Interviewer: The target is an HPt domain-containing protein from Aeromonadaceae.

Target sequence: MLNWQQLQDQLPLLDNEQLSKMSQELGEPVLLRLLAVFLNDGQTQGQVLAQAYSAKDYVQMARSCHSLTAACGSYGAVRCQFLSEKLEQSAKQLDEALINQQFTAWQMALSETLALVKERLHQANS

Starting minibinder: SEDPVEAFRRLAENVRSPILAQLIQRLGIYAIRSGRDLPVSREEAKRRAAELLEIFEEAARRQSQ

A model of the two together, with the target as the first chain:
């Protein structure tokens, strides 16, 4: 039986098949504009979630994670989507030990995901 | 539109592509509704919605050509 840490390690940061389908359907220029929105929104929502975590505001954490789950899923950010779902659950359960572990994993996954998005946007501009 | 949720809904209903319709639903409608739980200003929320709507309108226009 795999625990949540093992499960998140098996998920890619970005679902490239989903992104390829979006590019084929929308055109690469449209996809790149959407990814730029994701980059900015991810940075903003990441700060909001981090502030809620620092304040131990678990109600706001659950609300932020609910929103992040939808946003991440739309861009194929499957690892961040999974971690946001798990962190929402632990925040609602007030399980501080699990919250601490999952927030740490979530921060790392978000940072790495946004770095990949930024790199893709940079290469497209060359 | 002054009601971005309705603008996104109308756009999603009028595109032929199931993938584009689903994306408008997920990114436009759900993200904005979920974003209401975030401590952002009313003006910031309006600017984000307008940006997304413009992007989706371009995508829809490209598919009509």

Designer: All structures and binding changes here come from a model's predictions for each variant, not from measurements.

Interviewer: What happens with R to T at position 26 and R to Y at position 62 of the binder?

Designer: Predicted affinity increases, and this mutant becomes the running best. Both arginines only grazed the target. Now T26, in binder helix 2, hydrogen-bonds to the target's S74, while Y62, in helix 3, lies against the target's E25, L26 and G27. A short hydroxyl side chain and a broad ring may fit better than flexible arginines, though their contributions cannot be separated.

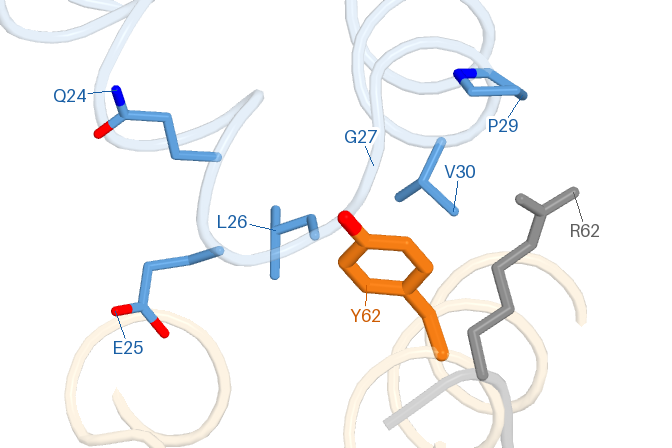
R to Y at position 62 near target E25, L26 and G27, with the old side chain gray, the new one orange and target residues blue. The close-ups each come from a single predicted structure, whose polar contacts are dashed; a bond that most other predictions lack is treated as absent in the text.

Interviewer: How about Y to F at position 30, R to G at position 48 and E to L at position 58?

Designer: Predicted affinity decreases, so these edits are dropped. F30, in helix 2, still rests on the target's S67. In helix 3, G48 loses the salt bridge to the target's D41, and L58 keeps touching the target's V30 but cannot pair with its R33. Losing those charge pairs is a plausible cause.

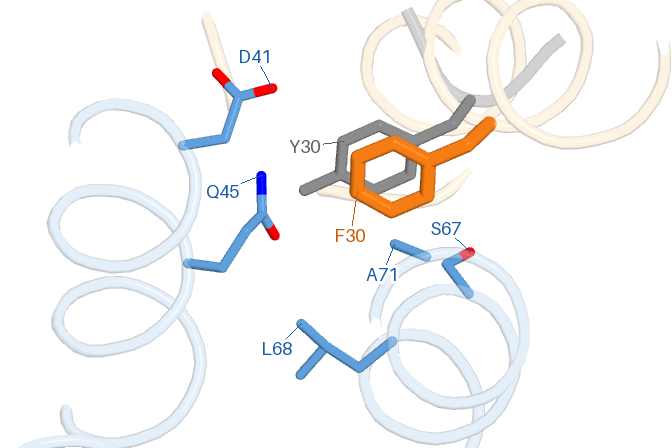
Y to F at position 30, beside target D41, S67 and A71.

Interviewer: And S to T at position 34, L to R at position 38 and R to Q at position 48?

Designer: Predicted affinity rises, making this the running best. Loop residue 38 trades packing on the target's S64 for a salt bridge to its D41, which Q48 now only brushes. T34, also in the loop, has no lasting contact. The binder's Y30, R33 and R36 backbone gain hydrogen bonds to the target's D41, S67 and Q60, respectively. Reaching D41 from the loop may seat that whole region better.

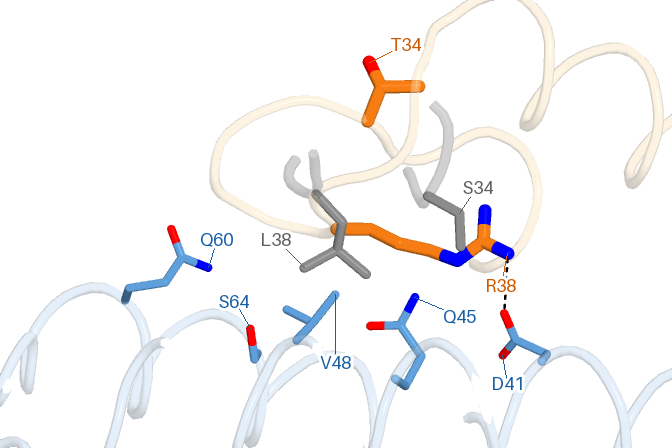
L to R at position 38 and S to T at position 34, with target D41, Q45 and S64.

Interviewer: What about Y to V at position 30 with I to E at position 55?

Designer: Predicted affinity falls sharply, and the model cannot place the binder with confidence. Y30 had hydrogen-bonded to the target's D41 and packed on its S67 and A71, while I55, in helix 3, lay against the target's R33 and L34. Valine lacks tyrosine's reach and hydroxyl, and glutamate brings charge beside a leucine, so either could be responsible.

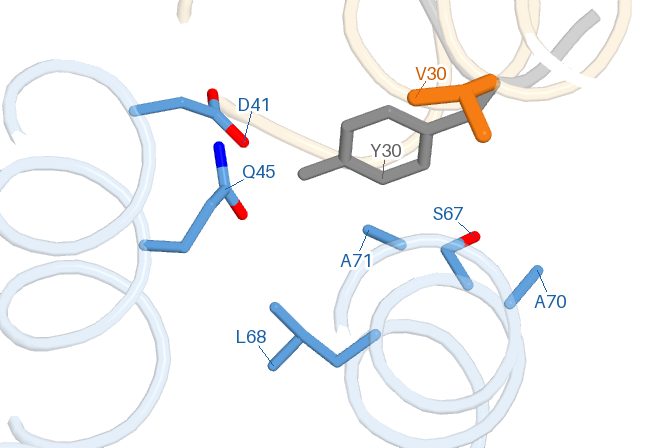
Y to V at position 30, laid onto the earlier pose, with target D41, S67 and A71.

Interviewer: Take I to L at position 19, D to R at position 37 and E to Q at position 58.

Designer: Predicted affinity is about unchanged, and the running best stays. L19, in helix 2, touches the target's M22 instead of K21. Loop residue 37 loses its salt bridge to the target's R63 but hydrogen-bonds to its Q45 and S67. Q58 holds the target's R33 through a hydrogen bond in place of a salt bridge. The new contacts may roughly offset the lost ones.

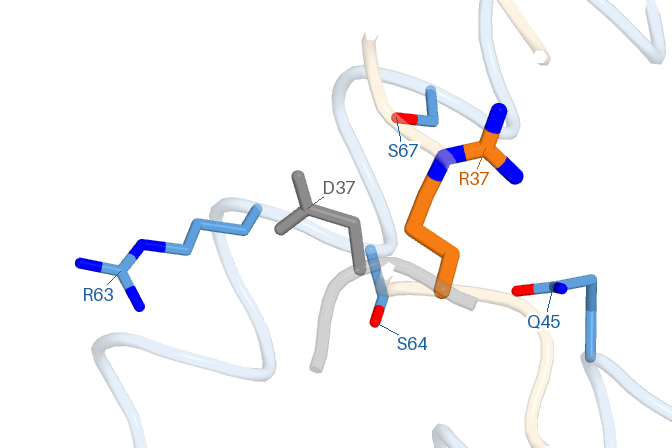
D to R at position 37, with the old binder laid onto the new pose, near target Q45, R63 and S67.

Interviewer: What comes of Y to G at position 30 and E to A at position 58?

Designer: There is a decrease in predicted affinity, so neither is kept. Glycine gives up the ring's contacts with the target's D41, S67 and A71, and alanine hardly reaches the target's V30 and R33. The binder's loop also loses hydrogen bonds. Both edits strip away interacting side chains, and glycine may loosen the helix too.

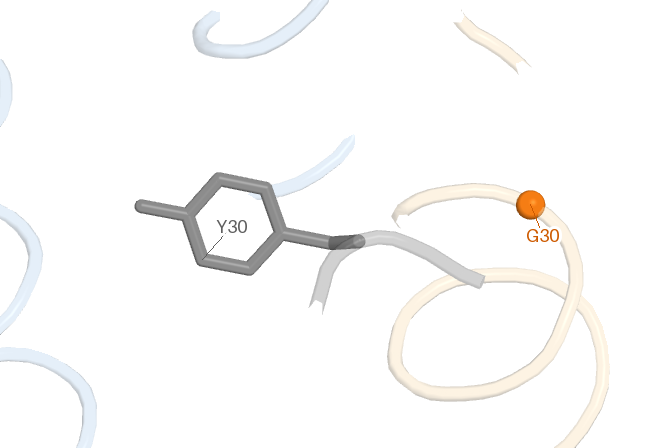
Y to G at position 30, with the old binder laid onto the new pose and no target residue near enough to draw.

Interviewer: And I to N at position 19 with Q to R at position 48?

Designer: Predicted affinity drops steeply. R48 regains its salt bridge to the target's D41, and N19 hydrogen-bonds to the target's E25 but leaves its K21. Meanwhile, the binder's S17, R33 and R36 lose hydrogen bonds. Position 19 may need a hydrophobic side chain, or R48 may compete with the binder's R38 for the same aspartate.

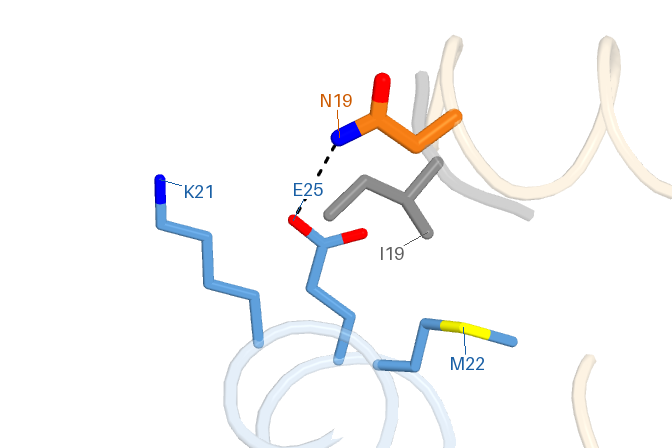
I to N at position 19, near target K21, M22 and E25.

Interviewer: In the loop, what about R to A at position 33 and D to S at position 37?

Designer: This mutant has much lower predicted affinity. A33 cannot hydrogen-bond to the target's S67. S37 rests against the target's R63 and S67 without the aspartate's salt bridge or backbone hydrogen bond, and the binder's R36 lets go of the target's Q60. The loop's polar contacts seem to support one another.

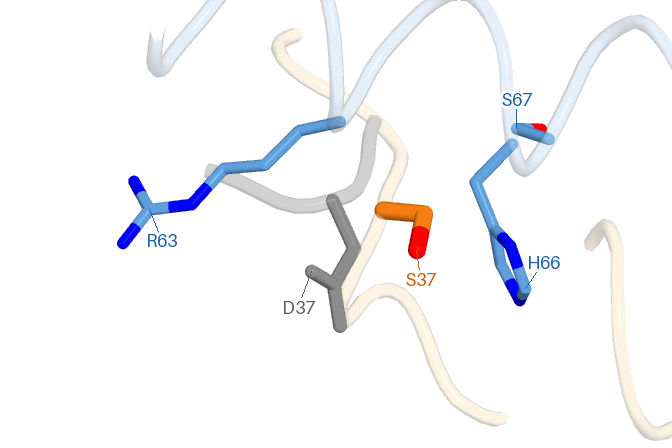
D to S at position 37, with target R63, H66 and S67.

Interviewer: How do R to Q at position 38 and E to K at position 58 fare?

Designer: Predicted affinity holds roughly level, and the running best stands. Q38 exchanges the salt bridge to the target's D41 for hydrogen bonds to its Q60 and S64. K58 puts a positive charge near the target's R33, which ought to be unfavorable. New packing by the binder's P39 and Q48 may compensate, but neither original salt bridge looks indispensable.

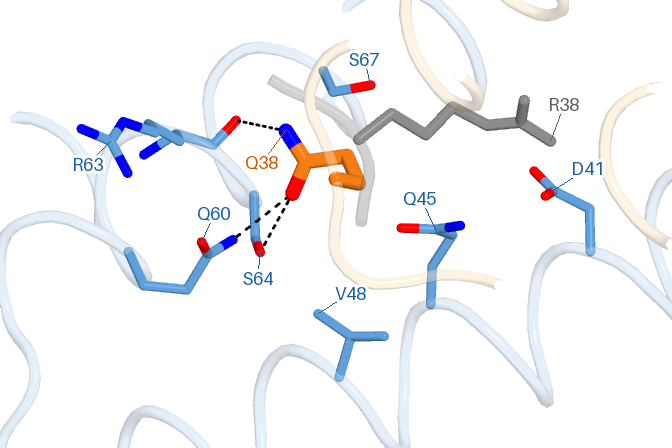
R to Q at position 38, among target D41, Q60 and S64.

Interviewer: What follows from L to Y at position 23 and V to Q at position 40?

Designer: A large decrease in predicted affinity. Y23, in helix 2, keeps leucine's contacts with the target's M22 and S74 and adds its L26. Loop residue 40 goes from skimming the target's T44 and Q45 to no stable contact. These changes explain little, though the binder's R33 and R36 lose hydrogen bonds, perhaps because the bulkier ring alters how the binder sits.

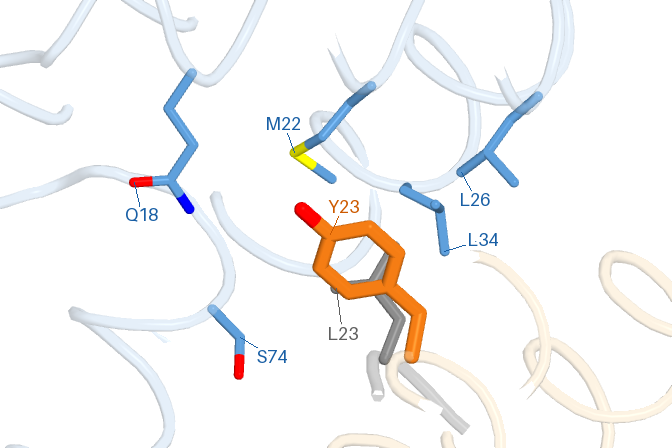
L to Y at position 23, near target M22, L26 and S74.

Interviewer: Consider I to L at position 19 with R to E at position 33.

Designer: Predicted affinity goes down, and the pair is discarded. L19 again swaps the target's K21 for M22. E33 loses arginine's hydrogen bond to the target's S67, and the binder's Y30 bonds to that serine instead, abandoning the target's D41 and A71. Since L19 also appeared in a neutral mutant, the shorter, oppositely charged E33 is the likelier cause.

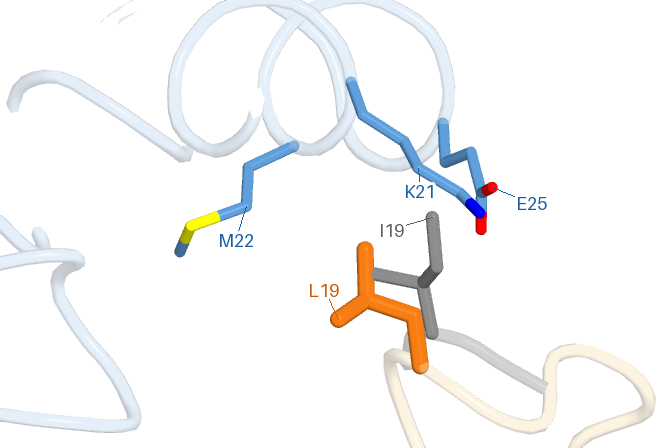
I to L at position 19, beside target K21, M22 and E25.

Interviewer: And I to L at position 19 with A to K at position 60?

Designer: Here predicted affinity increases, and both edits enter the running best. L19 retains isoleucine's contacts with the target's K21 and E25 and also reaches its M22 and L26. Position 60, in helix 3, has no persistent target contact before or after. Broader hydrophobic packing could explain the gain, but L19 came without a gain in other combinations, so K60 may help indirectly.

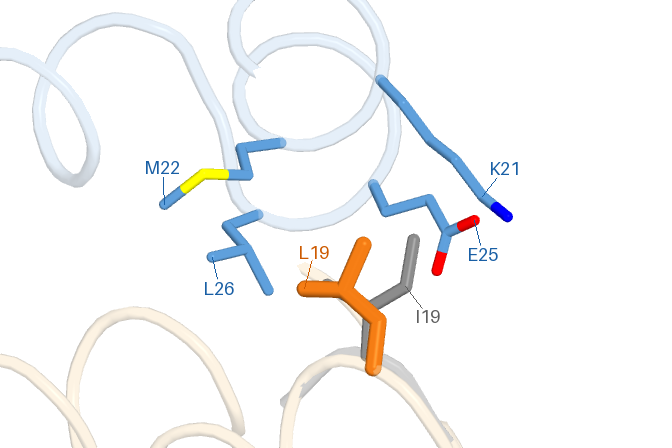
I to L at position 19, with target K21, M22, E25 and L26.

Interviewer: What about L to E at position 20 and I to V at position 55?

Designer: Predicted affinity decreases greatly, and no reliable binding arrangement emerges. L20, in helix 2, had packed on the target's L26, and I55 on its R33 and L34. Burying a charge against leucine is probably costly, and the smaller valine may leave a gap. This mutant cannot distinguish the two effects.

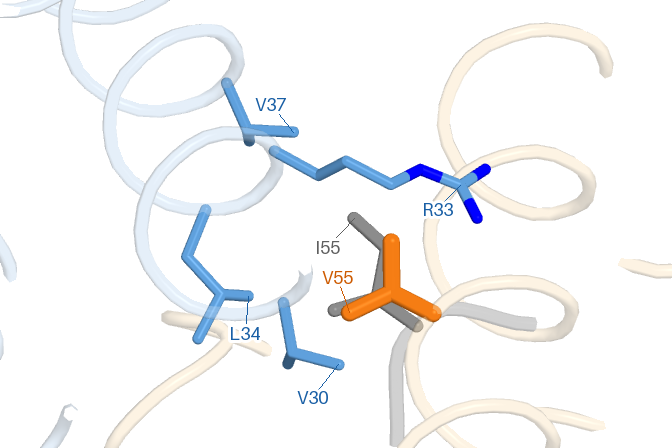
I to V at position 55, near target V30, R33 and L34.

Interviewer: How does the binder respond to D to T at position 37 and Y to K at position 62?

Designer: Its predicted affinity is far lower. T37 loses the backbone hydrogen bond to the target's S67. Where tyrosine covered the target's E25, L26 and G27, lysine makes only glancing contact, much like the original arginine. The binder's S17 and L19 also lose contacts in that area, suggesting the ring helps secure this end of the interface.

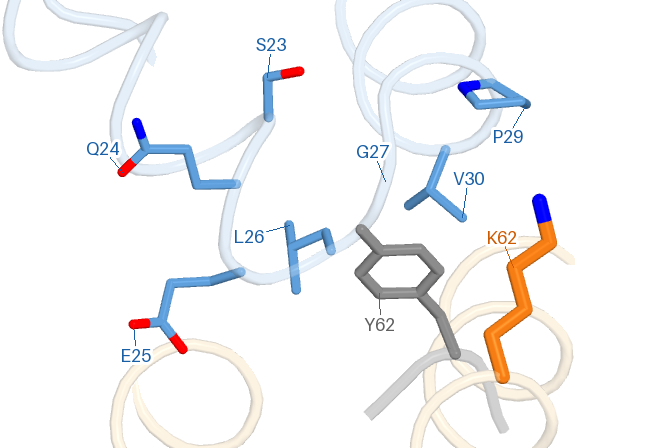
Y to K at position 62, with target E25, L26, G27 and P29.

Interviewer: Suppose D to T at position 37 comes with I to A at position 55.

Designer: That also brings a steep fall in predicted affinity. T37 again lacks the bond to the target's S67, and A55 touches the target's L34 but no longer its R33. The binder shifts, and its Y30 loses the hydrogen bond to the target's D41. Alanine may be too small to brace helix 3, although T37, common to both of these mutants, is equally suspect.

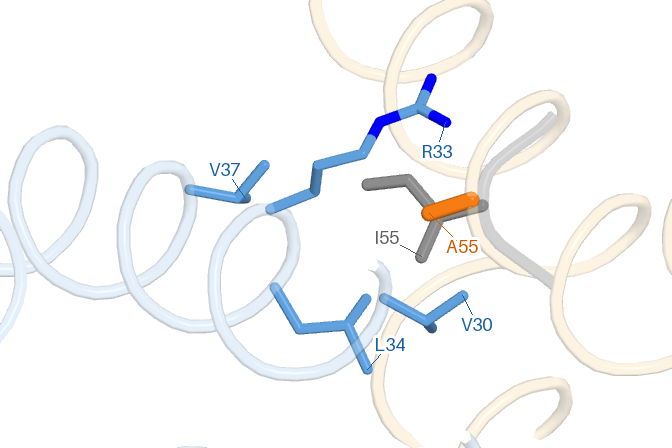
I to A at position 55, beside target R33, L34 and V37.

Interviewer: And Y to K at position 30, R to Y at position 38 and L to E at position 52?

Designer: Predicted affinity declines markedly. K30 moves to the target's H66 and A70, and Y38 packs on its Q45 and V48, so neither bonds to the target's D41 anymore. E52, in helix 3, scarcely meets the target's V37, where leucine had packed. The loss may reflect both the abandoned aspartate and a charge facing a hydrophobic surface.

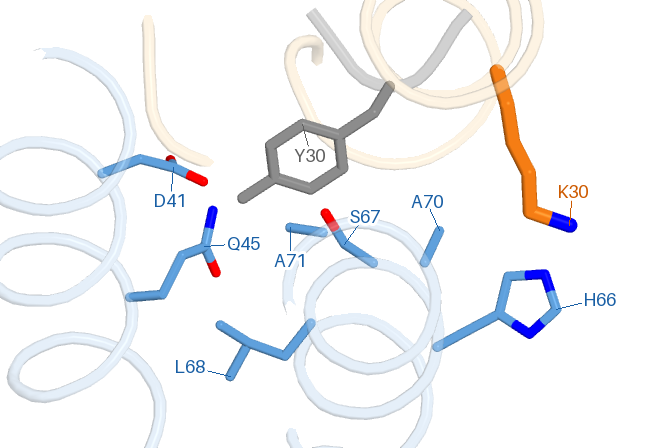
Y to K at position 30, with target D41, H66, S67 and A70.

Interviewer: What happens with L to S at position 19 and L to F at position 23?

Designer: Predicted affinity is greatly reduced. S19 hydrogen-bonds to the target's E25 but surrenders leucine's packing across the target's K21, M22, E25 and L26. F23 keeps the target's M22 and S74 and adds its L34. As in earlier mutants, a polar residue at 19 and a ring at 23 accompany a loss, perhaps through too little packing and too much bulk, respectively.

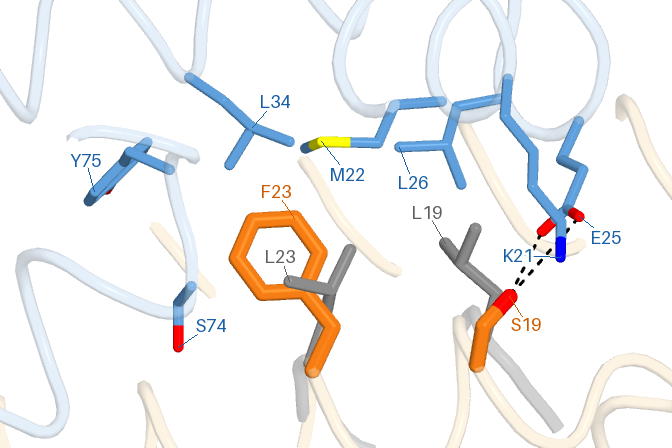
L to F at position 23 and L to S at position 19, near target M22, E25, L34 and S74.

Interviewer: In helix 3, what about E to R at position 51 and A to V at position 59?

Designer: The decrease in predicted affinity is large. R51 loses glutamate's packing on the target's V37, and V59 touches the target's V30 but no longer its L26. The binder's E54 also loses its salt bridge to the target's R33. Valine may be too bulky for alanine's close fit, and added positive charge may be unwelcome near that arginine.

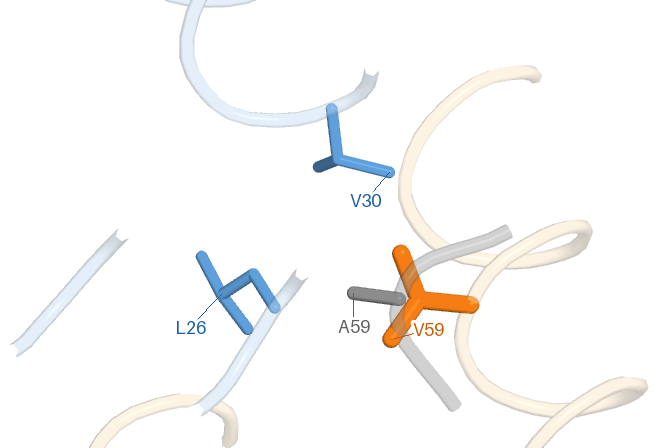
A to V at position 59, beside target L26 and V30.

Interviewer: And L to K at position 27 with Y to F at position 62?

Designer: Predicted affinity falls a long way, leaving the running best in place. F62 preserves tyrosine's packing on the target's E25, L26 and G27. K27, in helix 2, keeps the target's Y75 but loses its S74, and the binder's nearby T26 and Y30 lose contacts too. That points to a charge disturbing a hydrophobic site, though the missing hydroxyl at 62 could also matter.

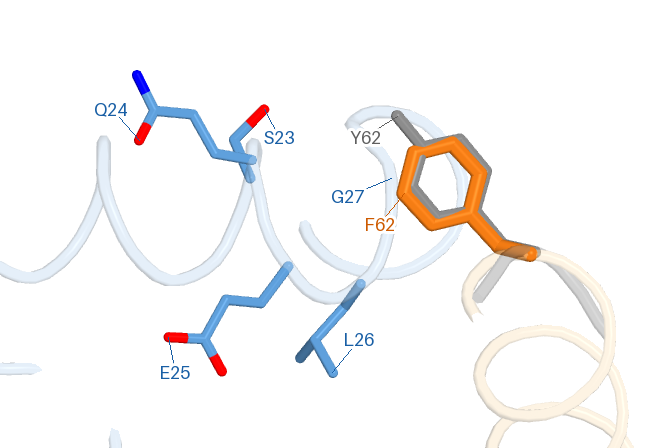
Y to F at position 62, with target E25, L26 and G27.

Interviewer: Which design is best overall?

Designer: The one carrying L19, T26, T34, R38, Q48, K60 and Y62. Its predicted affinity is far above the starting design's, and its modelled interface is confident.

Final sequence: SEDPVEAFRRLAENVRSPLLAQLIQTLGIYAIRTGRDRPVSREEAKRQAAELLEIFEEAKRYQSQ

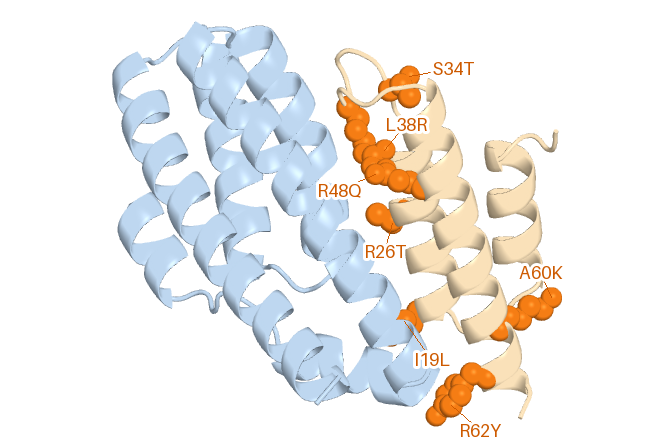
The final complex, with the target pale blue, the binder pale orange and side chains that differ from the start as orange spheres.

Interviewer: What does this target want from a binder?

Designer: Because the edits came in groups, single-position preferences are inferences. The predictions favor leucines at binder positions 19, 20, 23 and 27, covering the target's M22, L26, S74 and Y75. In helix 3, they favor hydrophobic L52 and I55 against the target's V37 and L34, a small A59 beside its V30, and an aromatic residue at 62 over its E25 to G27.

On the polar side, they favor the binder's Y30 and R38 meeting the target's D41, and the binder's R33 and D37 at the target's S67. The binder's acidic E54 and E58 complement the target's R33, although positions 38 and 58 tolerate some alternatives. The predictions argue against polar or charged replacements at the hydrophobic positions, rings at 23, extra bulk at 59, smaller side chains at 30 or 55, and edits that unravel the loop's hydrogen bonds.